# Fitting a minibinder to a CGNR zinc finger protein

The surface I want to show you is built mostly from loops. One displays a valine, a tryptophan and a proline, another mixes cysteines with aspartates, and a short stretch of helix lies off to the side. It belongs to a CGNR zinc finger domain-containing protein from Nocardiopsis, and our sequence may represent just one domain.

Here is the target: MTSDLSAEDLLRAALALVATRPVGAWPEELDSLDRLEELVPGTAPRARHGAATDLAEVRGLRDRLAPLVLDPDPGSAPAALSALAREFDLAPVVDSVGGPVRHVSPDPRTVARVAEALVPGVMSAWASGLMPRVRTCGADDCDTPFLDRSSRANRHYCSDRCSTRVRVRRHRTRSSPA

And here is the starting binder, with 67 residues and three helices: MSLEEYRLRYRRRRAAMEELMQNPSFREKFERYRRKRENGEATEEDQREFEELKGEFIRAVKKRANR

Predicted structure:
Amino acid sequence: MTSDLSAEDLLRAALALVATRPVGAWPEELDSLDRLEELVPGTAPRARHGAATDLAEVRGLRDRLAPLVLDPDPGSAPAALSALAREFDLAPVVDSVGGPVRHVSPDPRTVARVAEALVPGVMSAWASGLMPRVRTCGADDCDTPFLDRSSRANRHYCSDRCSTRVRVRRHRTRSSPA
Amino acid sequence: MSLEEYRLRYRRRRAAMEELMQNPSFREKFERYRRKRENGEATEEDQREFEELKGEFIRAVKKRANR
């Protein structure tokens, strides 16, 4: 299987999408379809009509996915995730003998393309026991959720950028001029 | 995490932002960046300044989480 996205890859994509949410008055960060394609590849619109509507619908899905990937409640999350699968009428398909299973929706909207990837991806991530590895960045100026993919389950920062920034700040406070 | 805890995270962040927006310096920088971004005029320097504002916001959120 040369093009399968792993449960880890799809959970990482879902977390990245969730991180675009406005919180309180903080601005919306999912502000273009190009940004969406970066986060969840293969969802680029075939036509540019209705970009604002497309983004609003994906933001709605994002907001429903957020509690399902950040800290799913055992009592309510399974029904919520199952409801998403039914609402998009997701069906498994195969294109060839020995090929991968993918999920499709008859819904023509961009949000359905995102749901085809992320709803089954979150289901797979749950089944794979990945949820204990979902963490919040440890930098005092960042709270981005991320998937700890390290072998020792000891990653503290959401990105190399945050890790590097902390290390550079420590170095500069000891010895370097500005 | 329950739906209630999820909603608490949102309220906490909103409260932190409301408090920061009472600071005229923070508010002016935040609103200036928002206007530049809406107009497609934001520069790399503007982006760096905005990241500093985001850091200030997150620190405020984390302080409120400690009660």

All the structures and binding effects you will hear about came from prediction, and none from laboratory measurement. A script chose the swaps, building each candidate from the best design so far, which I call the incumbent.

## 1. I58→F

For I58→F, in the binder's third helix, the affinity prediction was a decline from the incumbent. Isoleucine had rested against the target's D141, C142 and D143. With phenylalanine, the model could not place the binder reliably, so I can only infer that the ring was too bulky for that loop. Isoleucine stayed.

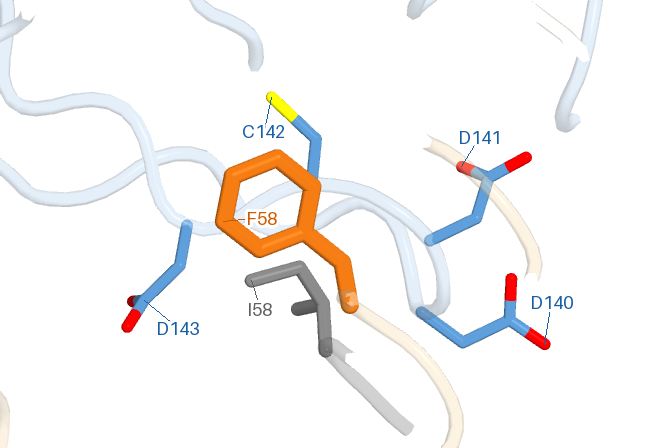
I58→F beside target residues D140 to D143, with the old side chain gray, the new one orange and the target's residues blue. In every panel, a dashed line is a polar contact in that particular model; only those that persist from model to model count as bonds in the text.

## 2. R14→A

With R14→A in the first helix, the complex was predicted to be about as stable as before. Arginine had leaned on the target's G24, while alanine only grazed V23 and G24. That long side chain apparently contributed little, but the swap was not adopted.

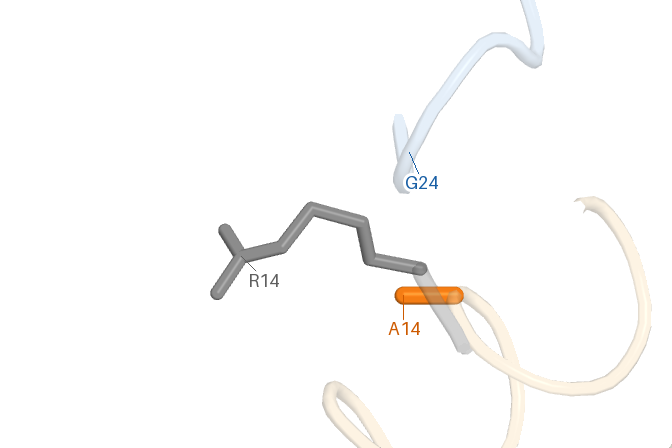
R14→A near the target's G24.

## 3. M1→I

The computed outcome for M1→I, at the binder's N-terminus, was a wash. Isoleucine still touched the target's D71 and hydrogen-bonded to it through the binder's backbone, although a backbone-to-backbone bond disappeared. A loose chain end can plausibly absorb such a change, and the incumbent stood.

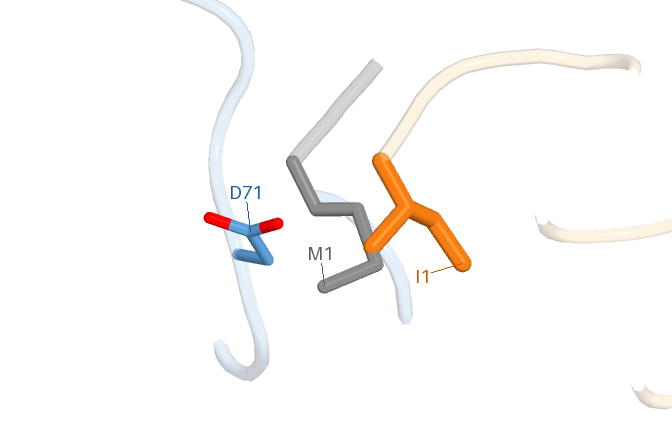
M1→I next to the target's D71.

## 4. R9→T and I58→V

The model said that R9→T and I58→V, in the first and third helices, left the interface about as strong. Arginine had only brushed the target's V23, and threonine found no lasting partner. Valine kept isoleucine's contacts with target residues D141 to D143, suggesting that a smaller side chain sufficed there. Neither swap was kept.

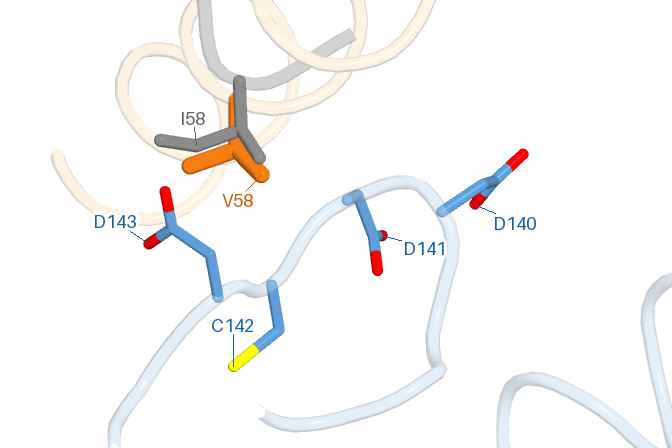
I58→V against target residues D140 to D143.

## 5. L3→S, Y10→E, R34→K and R37→K

Consider L3→S, Y10→E, R34→K and R37→K, which together improved predicted binding. In the first helix, tyrosine's contact with the target's V23 gave way to a salt bridge between glutamate and the target's R21. Near the N-terminus, serine lightly touched the target's D71 and D73, where leucine had made no steady contact.

In the second helix, position 34 let go of the target's P27, while position 37 kept its salt bridge to D31. The new charge pair is an attractive explanation, but it was never tested alone. All four swaps entered the incumbent.

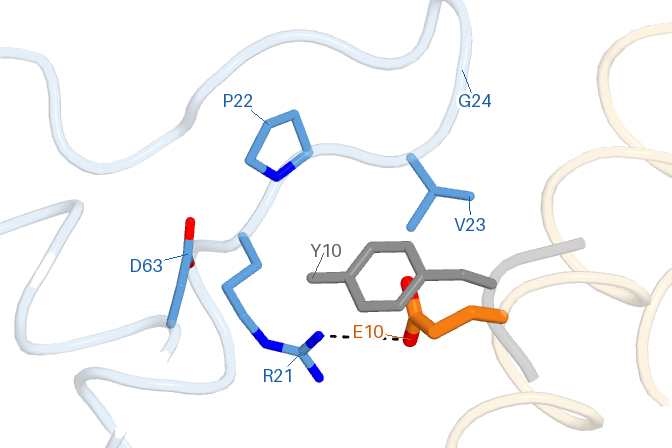
Y10→E with target residues R21, P22, V23, G24 and D63.

## 6. R59→Y and K62→R

For R59→Y with K62→R, both in the third helix, predicted affinity fell. The binder's R59 had formed a salt bridge with the target's D141, and K62 had hydrogen-bonded to the target's backbone at C137, A139 and C142.

The candidate had no dependable modelled position. Tyrosine removed a positive charge beside an acidic loop, and arginine's broad tip may have fitted poorly where lysine's compact one sat. Either could have been responsible, and both were discarded.

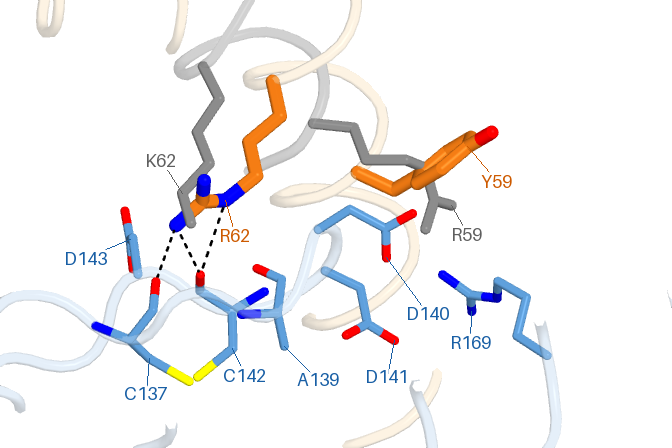
K62→R and R59→Y with target residues C137, A139 to D143 and R169.

## 7. F57→W

Once the third helix acquired F57→W, the complex was predicted to be far more stable. Phenylalanine had contacted the target's W26, whereas tryptophan reached both W26 and V23. The binder's M21 also settled against the target's A25. I infer that the larger ring covered this hydrophobic patch more completely, and here a single swap can take the credit. This became the incumbent.

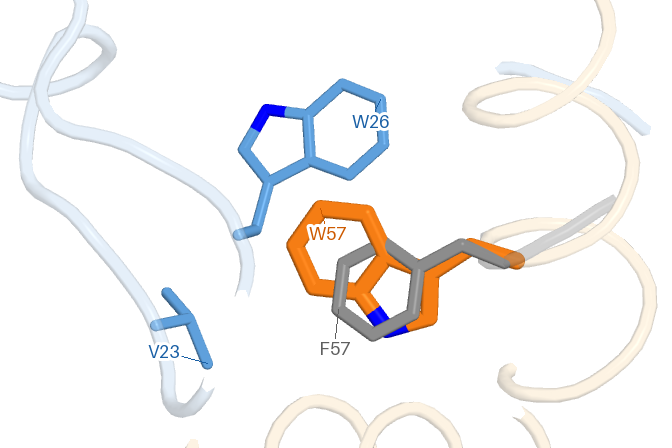
F57→W beside the target's V23 and W26.

## 8. Y6→L, R9→F, F50→Q and K54→L

The computed outcome for Y6→L, R9→F, F50→Q and K54→L was a large loss. In the incumbent's first helix, Y6 had lain against the target's L70 and D71, and R9 had come to form a salt bridge with D143. In its third helix, F50 had covered the target's W26 and P27, while K54 touched W26 and paired with E29.

The model found no convincing arrangement for this candidate. Two aromatic rings and two positive charges had left their sites at once, so I cannot apportion the blame. The set was dropped.

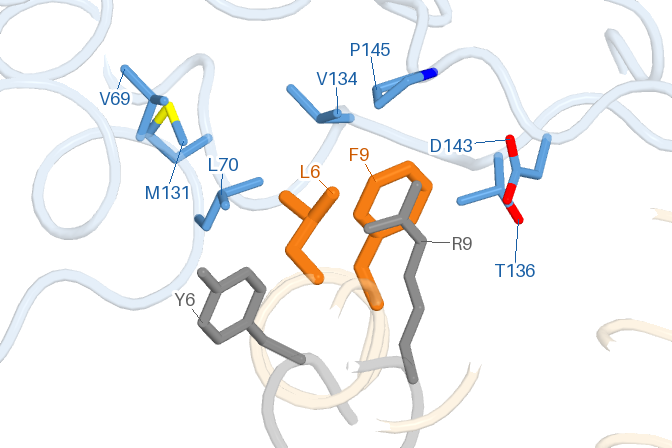
Y6→L and R9→F among target residues including L70, T136, D143 and P145.

## 9. R13→N

The model said that R13→N, in the first helix, greatly weakened the interface. Arginine had done two jobs, lying against the target's V23 and forming a salt bridge with D143. Asparagine, shorter and uncharged, kept only the V23 contact, and the binder's S3 and R9 lost hydrogen bonds too. This position seemed to need reach and positive charge to link the two target loops, and arginine remained.

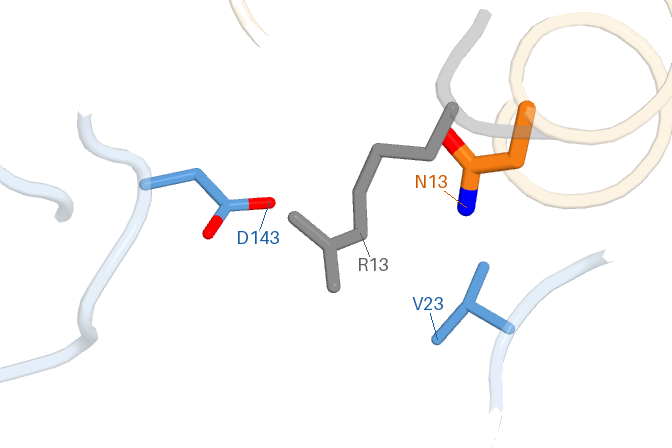
R13→N with the target's V23 and D143.

## 10. M17→A and W57→F

Now consider M17→A and W57→F, which made predicted binding far worse. Methionine in the first helix had touched the target's A25 and W26, but alanine met only G24. Phenylalanine in the third helix gave up the target's V23. That reversal undid the large gain of candidate 7 and could account for the loss by itself, leaving methionine's value uncertain. Neither swap survived.

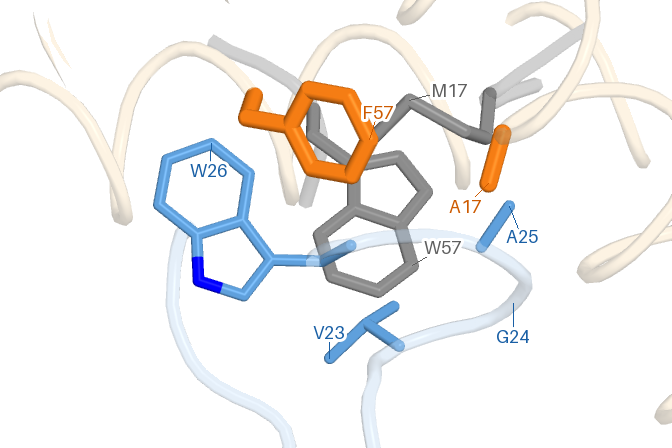
M17→A and W57→F along target residues V23 to W26.

## 11. M1→F, L53→T, R59→F and V61→I

For M1→F, L53→T, R59→F and V61→I, the affinity prediction was a steep decline. At the N-terminus, a backbone hydrogen bond to the target's V134 gave way to ring contacts with S76 and A80. In the third helix, positions 53 and 61 still just skimmed the target's W26 and D143, respectively, while position 59 lost its salt bridge to D141.

Both candidates with an aromatic residue at 59 had now fared worse, though neither isolated that swap. The incumbent was unchanged.

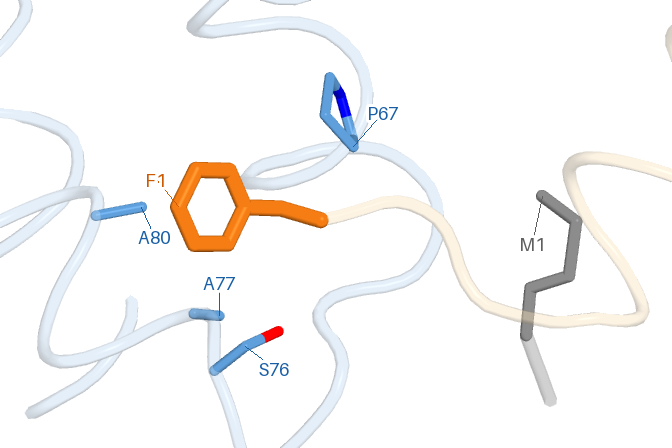
M1→F near target residues P67, S76, A77 and A80, with the old binder laid onto the new pose.

## 12. L53→V

Given L53→V in the third helix, the complex was expected to be less stable. Yet valine made firmer contact with the target's W26 than leucine had, so the contacts do not explain the result. Valine's poorer fit to helical backbones may have mattered. Leucine was retained.

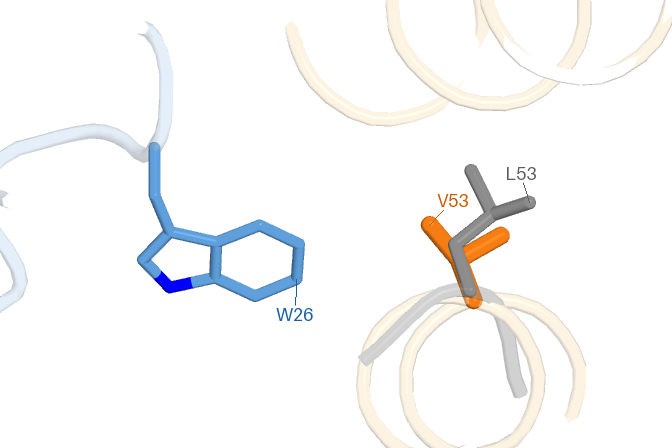
L53→V next to the target's W26.

## 13. Y33→W and I58→A

The computed outcome for Y33→W with I58→A was a gain. In the second helix, tyrosine had lacked a stable partner, whereas tryptophan lay against the target's P27, a favorable kind of ring-on-ring contact. Alanine in the third helix still touched target residues D141 to D143, consistent with a close approach that left little room for bulk.

The binder's R9 lost its salt bridge, and its F50 released the target's P27. I cannot separate the two swaps, and both were carried forward.

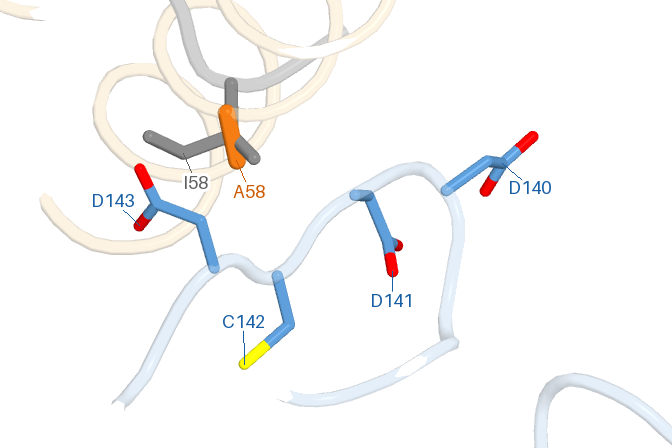
I58→A against target residues D140 to D143.

## 14. K54→H

The model said that K54→H, in the third helix, strengthened the interface. Histidine kept lysine's contact with the target's W26 but surrendered the salt bridge to E29. The binder's W33 now reached W26 as well, although its L53 slipped off that residue. My inference is that a compact ring suited this aromatic cluster better than a flexible, charged chain. Histidine joined the incumbent.

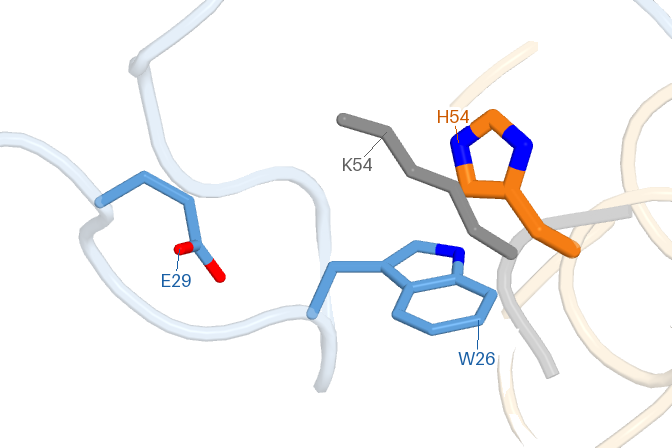
K54→H with the target's W26 and E29.

## 15. E5→N, R9→L, K37→Q and V61→N

Consider E5→N, R9→L, K37→Q and V61→N, which sharply worsened predicted binding. The first-helix swaps removed like-charge pairings, E5 with the target's D71 and R9 with the target's R21. In the third helix, asparagine at 61 gained a hydrogen bond to the target's D143.

All that sounds helpful, but position 37 in the second helix lost the salt bridge it had by then formed with the target's E29, and the binder's S3 lost its hold on D71 and D73. Those losses may have outweighed the benefits. The set was rejected.

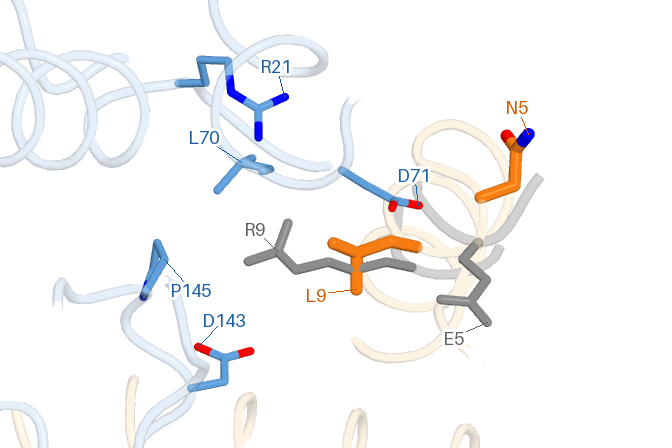
R9→L and E5→N among target residues R21, L70, D71, D143 and P145.

## What this target wants

The best design was candidate 14, predicted to bind far better than the start, with a confidently modelled interface. It carried L3→S, Y10→E, Y33→W, R34→K, R37→K, K54→H, F57→W and I58→A.

Here is its sequence: MSSEEYRLRERRRRAAMEELMQNPSFREKFERWKRKKENGEATEEDQREFEELHGEWARAVKKRANR

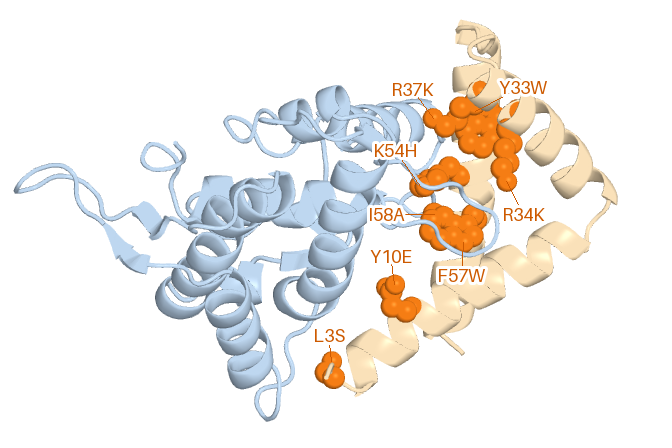
The final complex, with the target pale blue, the binder pale orange and the side chains that differ from the start as orange spheres.

The predictions favored an aromatic and hydrophobic cradle for the target's V23 to P27 loop. The binder's W57 had the clearest support, followed by H54, with M17, M21, F30, W33 and F50 completing the contacts.

At the target's acidic D140 to D143 loop, they favored a long, positive side chain at binder position 13 and tolerated small ones at 58. Less certainly, they favored keeping R59 and K62. Around the edges, the binder's E10 and K37 paired with the target's R21 and E29, while its S3 and Y6 held the region around D71.

The predictions argued against a bulky ring at binder position 58, a smaller ring at 57, asparagine at 13 and valine at 53. They also cautioned against judging by contacts alone, because one candidate gave up a salt bridge and advanced, while another relieved charge repulsions and fell well behind.